The starting design is a 63-residue minibinder set against a pyridoxamine 5'-phosphate oxidase N-terminal domain-containing protein from Chloroflexota.

Target sequence: MISGCTGNRTGMTEEVRRFLQKPLIARLSTVDKDGYPHTVPVWFDLDGDDVIFISVRDTLKIGHIQANPKGSVSIGGQNEDGGGYLIKGQLSIEEDPGDVWMKRLIYRYESGADAERDVASWAELDIVLIRLRPSRIVKVA

Starting binder: MKNLTEEQKKQKEEMVSFFQAIVSNFPFPTLPAETRETILKMYDEAVEKFGLDEDFNLKDYLA

All structures and binding effects described here are computed, and only experiments could confirm them.

A binder loop carrying P27, P29 and T30 lies across target I25, P41 and W43. In the binder's second helix, R36 forms salt bridges with target E110 and D118, while E37 pairs with target R117. The binder's third helix places K59 against target V56, D60 beside target K61, Y61 on target V40 and P41, and L62 against target W122. Each step makes one substitution in the reference, meaning the best binder so far.

## Step 1: L62M

What happens when methionine replaces L62 in the third helix? The prediction is essentially unchanged, so leucine stays. Leucine rests against target W122, and the more flexible methionine also reaches target V56 and L125. Binder P27 loses contact with target P41, however, which may offset the wider reach.

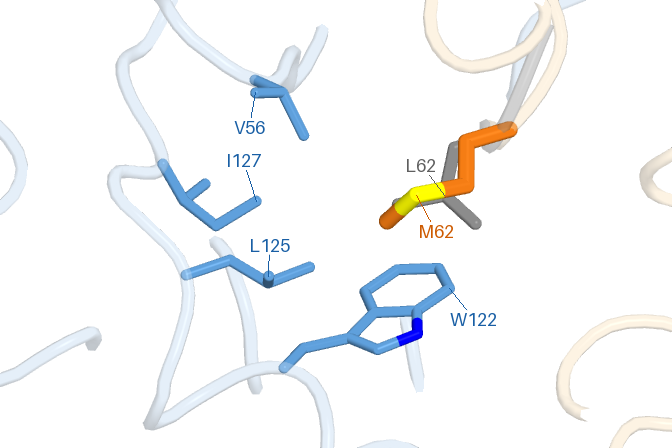
L62M is shown with the old side chain in gray, the new one in orange, and target V56, W122, L125 and I127 in blue. In every panel, a dashed line is a polar contact in that particular model; the text follows the consensus of the predictions, so the two can differ.

## Step 2: P27V

How does valine fare in place of the loop residue P27? It comes out ahead in the prediction, and P27V enters the reference. Proline touches target P41, whereas valine meets both P41 and I25, and binder A33 gains contact with target R117. The branched side chain plausibly covers this nonpolar patch more fully.

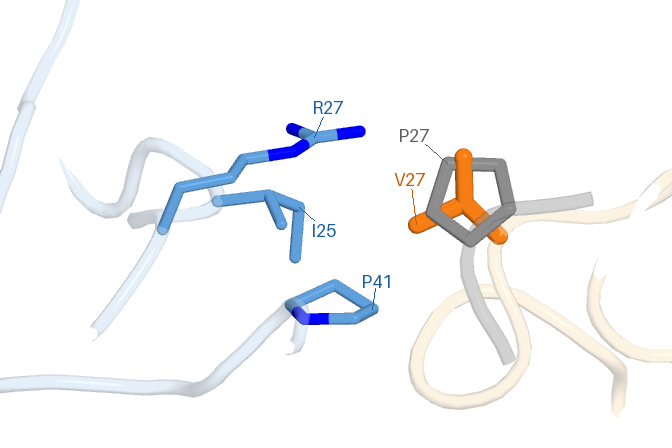
P27V is shown with target I25, R27 and P41.

## Step 3: D60R

What does reversing a charge in the third helix with D60R do? The calculation strongly disfavors it. Aspartate forms a salt bridge with target K61 and hydrogen bonds to target H38 and the backbone of L60 and K61. The arginine variant cannot be placed reliably, so its contacts are unknown. A long, positive side chain probably cannot replace a compact carboxylate beside backbone amides and a lysine.

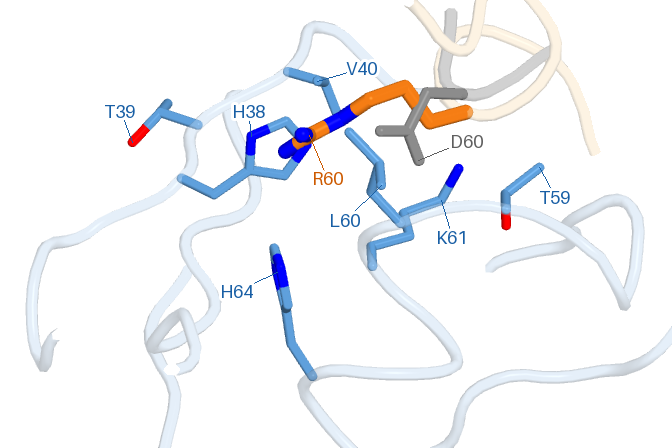
D60R is laid onto the reference pose near target H38, T59, L60 and K61.

## Step 4: I39L

Does exchanging isoleucine for leucine in the second helix matter? Yes, I39L is favored by the calculation and is carried forward. Neither residue keeps steady contact with the target, so the contacts do not explain the gain. Leucine's greater tendency to form helices is one possible reason.

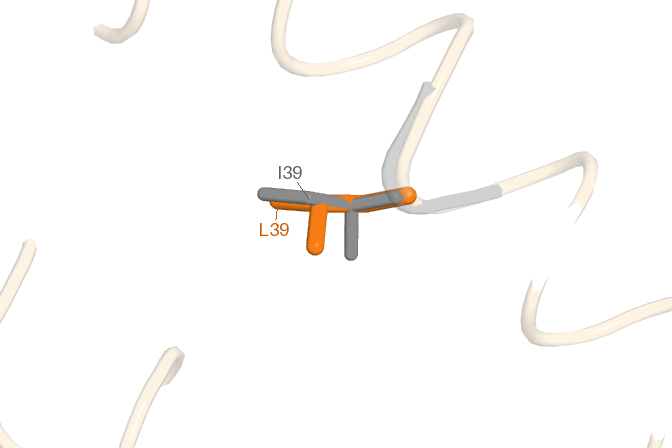
I39L is shown with no target residue close enough to draw.

## Step 5: T30L

What follows from making the binder loop more hydrophobic with T30L? The variant comes out about level with the reference, which keeps threonine. Both side chains lie against target I25, and leucine finds no new partner.

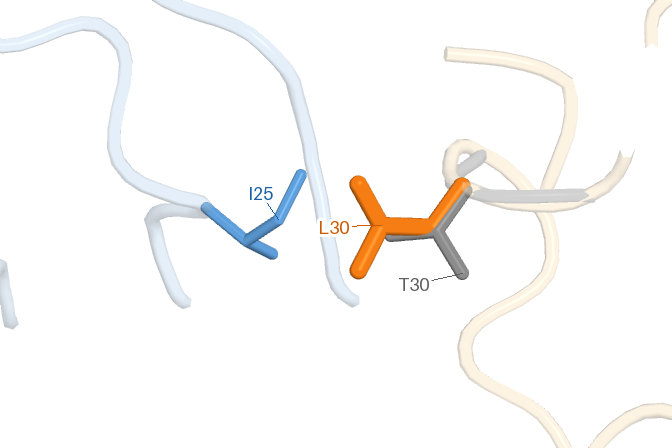
T30L is shown beside target I25.

## Step 6: S17A

How does the design respond to S17A in the first helix? The calculation has no clear preference, and serine remains. Alanine generally suits helices, but neither residue has a lasting contact with the target here.

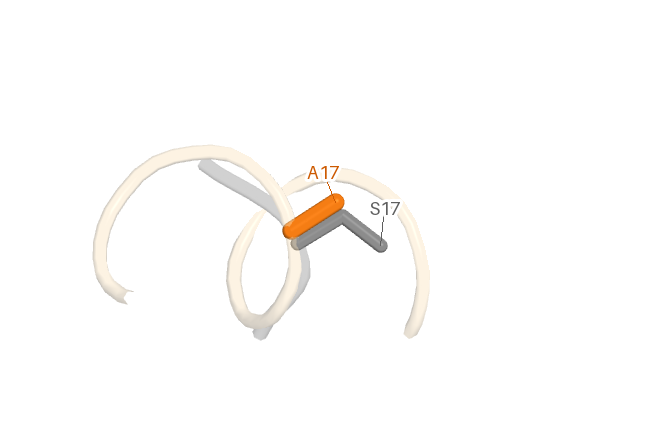
S17A is shown with no target residue within drawing range.

## Step 7: L62Y

What is the effect of introducing an aromatic ring with L62Y? It comes out far behind in the prediction. Tyrosine retains leucine's contact with target W122 and adds L125. Elsewhere, binder N57 gains contact with target L60, while binder V27 loses target P41. The bulky ring may fit only by shifting the binder, so additional neighbors need not mean a better fit.

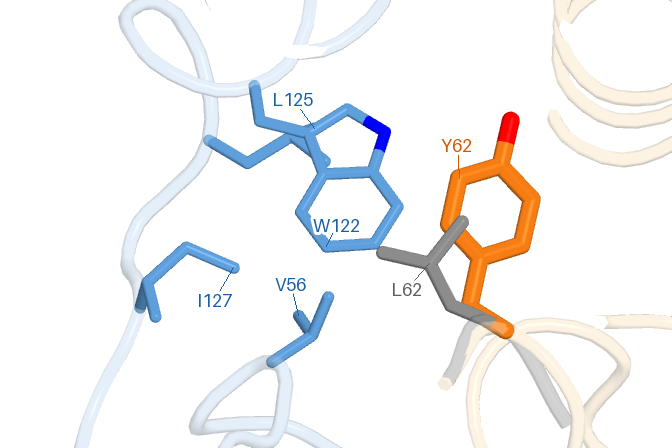
L62Y is shown among target V56, W122, L125 and I127.

## Step 8: T30M

Does methionine at binder position 30 change the result? T30M leaves the prediction about where it was and is not kept. Like threonine and leucine, methionine meets only target I25, suggesting that this contact is fairly indifferent to side-chain length.

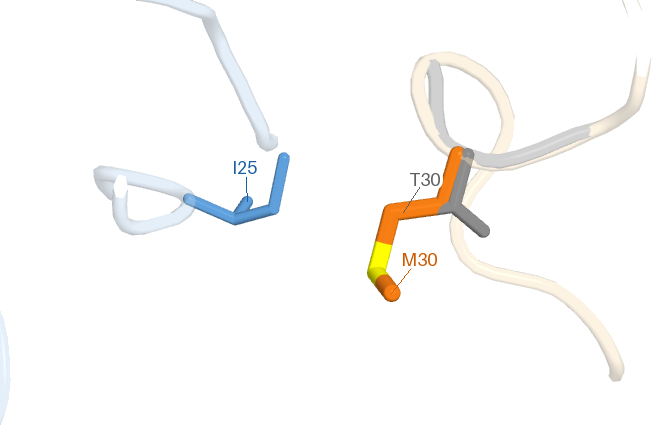
T30M is shown next to target I25.

## Step 9: K59Y

What comes of trading lysine for tyrosine in the third helix? The calculation favors K59Y, which joins the reference. Lysine touches target V56, while tyrosine spans V56 and L125. Binder D60 loses its hydrogen bond to target H38 and its contact with target T59, but the ring's broader hydrophobic contact appears to outweigh those losses.

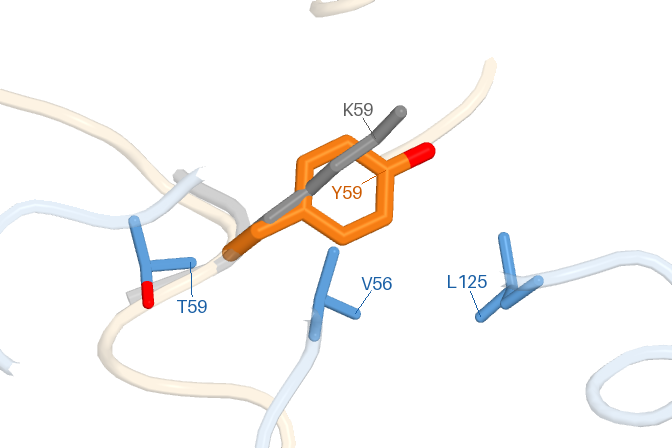
K59Y is shown with target V56, T59 and L125.

## Step 10: L62S

How does a small, polar serine fare in place of binder L62? L62S is heavily disfavored by the calculation. Leucine sits against target W122, whereas serine only grazes it. The likely cost is the loss of nonpolar surface against the tryptophan ring.

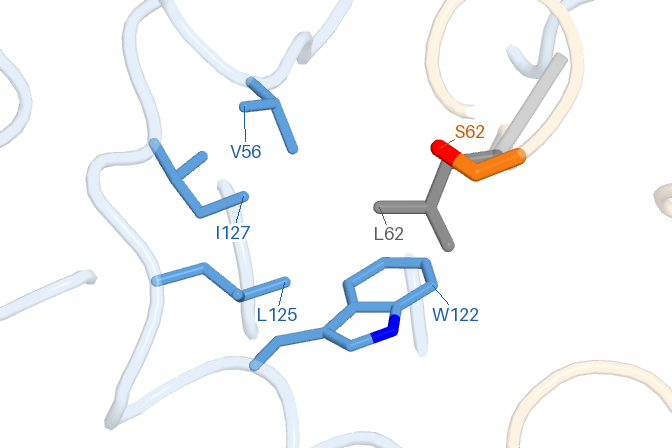
L62S is shown near target V56, W122, L125 and I127.

## Step 11: S17A

Does S17A behave differently now that the reference carries Y59? No, the two designs again come out roughly even, and serine stays. As before, neither serine nor alanine steadily engages the target from this part of the first helix.

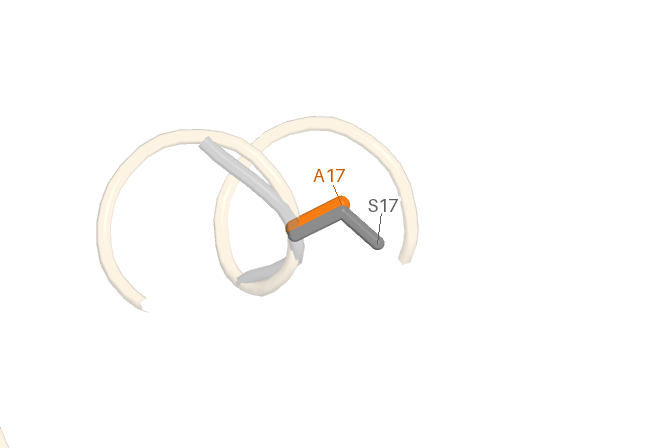
S17A is shown in close-up, with no target residue near enough to include.

## Step 12: V27D

What happens when V27D puts a negative charge in the binder loop? It roughly ties in the prediction, so valine is retained. Aspartate keeps the contact with target P41, gives up target I25 and forms a salt bridge with target R27. The charge pair seems to compensate for the lost hydrophobic contact.

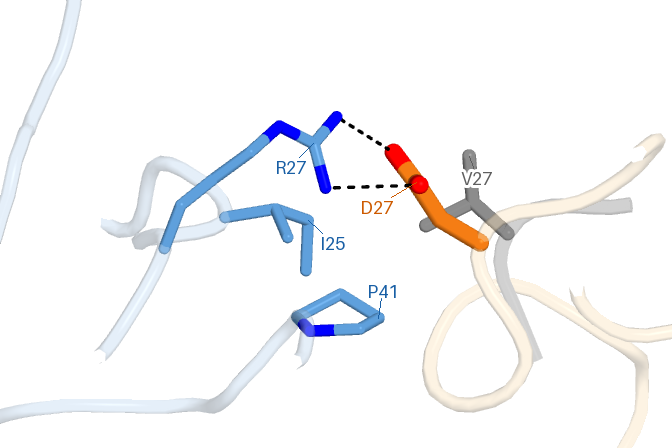
V27D is shown alongside target I25, R27 and P41.

## Step 13: Y59R

How does arginine compare with tyrosine at binder position 59? Y59R comes out behind in the prediction. Arginine still touches target V56 but lacks tyrosine's contact with L125, just as the original lysine does. This supports the idea that spanning both nonpolar residues is what makes tyrosine useful.

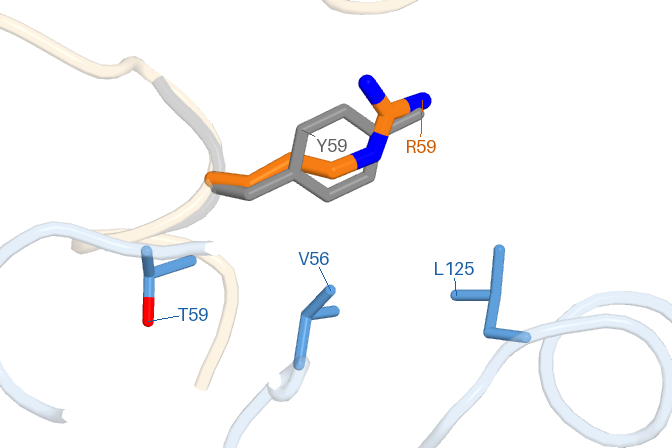
Y59R is shown beside target V56, T59 and L125.

## Step 14: P29K

What does lysine do in place of the loop residue P29? The prediction puts P29K far behind the reference. Lysine keeps proline's contacts with target P41 and W43 and adds V42, while binder A33 gains a backbone hydrogen bond to target D114. Binder E37 now leans on target R117 but also approaches the like-charged D118, and binder A63 no longer rests on target W43. Removing the rigid proline may rearrange the interface at a cost that exceeds the gains.

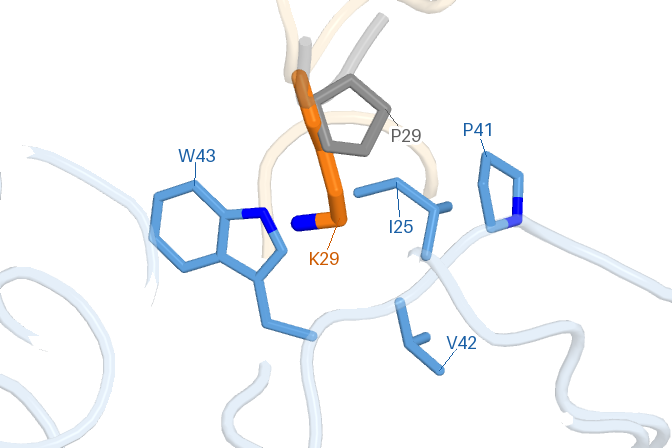
P29K is shown with target I25, P41, V42 and W43.

## Step 15: Y59D

What results from placing an acid in the third helix with Y59D? It is strongly disfavored by the calculation. Tyrosine lies across target V56 and L125, but the variant has no dependable modelled position to compare. Aspartate is presumably too short and polar for that patch, and nearby target D58 may repel it.

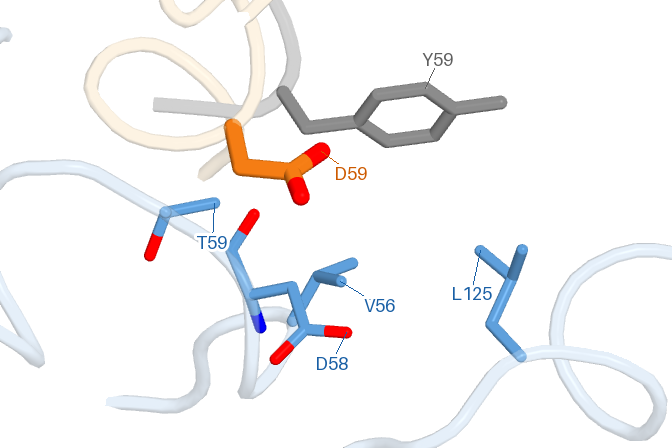
Y59D is laid onto the reference pose near target V56, D58, T59 and L125.

## Step 16: D55L

Does removing a binder loop charge with D55L make a difference? The calculation finds little to choose between the two, and aspartate stays. D55 forms a salt bridge with target K33, whereas leucine merely brushes target L60. That salt bridge therefore seems dispensable.

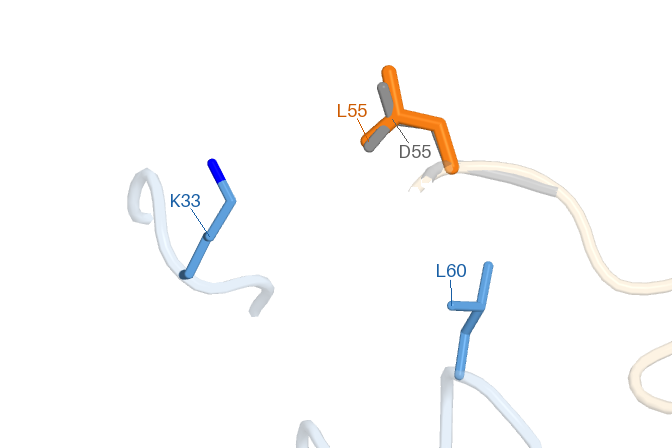
D55L is shown with target K33 and L60.

## What this target wants

The best design carries P27V, I39L and K59Y. It comes out far ahead of the start in the prediction, with a confidently modelled interface.

Final binder: MKNLTEEQKKQKEEMVSFFQAIVSNFVFPTLPAETRETLLKMYDEAVEKFGLDEDFNLYDYLA

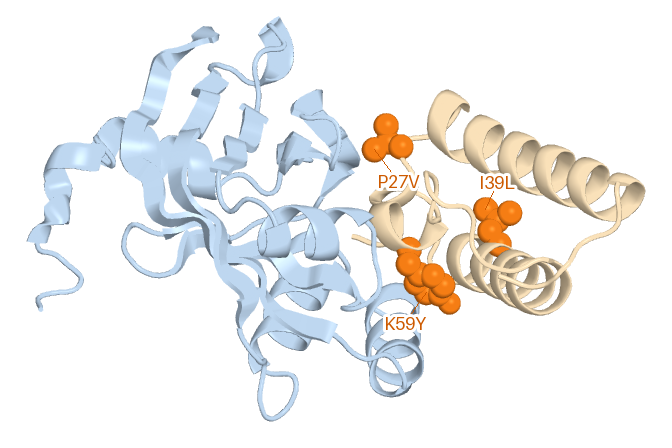
The final complex is shown with the target in pale blue, the binder in pale orange, and the side chains changed by P27V, I39L and K59Y as orange spheres.

In the binder's third helix, the predictions favor tyrosine at 59 across target V56 and L125, aspartate at 60 beside target K61 and the neighboring backbone, and a medium-sized hydrophobic residue at 62, leucine or methionine, against target W122. They disfavor the charged residues tried at 59, arginine at 60, and both serine and tyrosine at 62.

In the binder loop, they favor proline over lysine at 29, against target P41 and W43. Position 27 does about equally well with valine reaching target I25 or aspartate pairing with target R27. Away from the interface, leucine is preferred to isoleucine at binder position 39, while positions 17, 30 and 55 tolerate the substitutions tried. Binder R36, E37 and Y61 retain their starting contacts in the final model, but no step tests how much they contribute.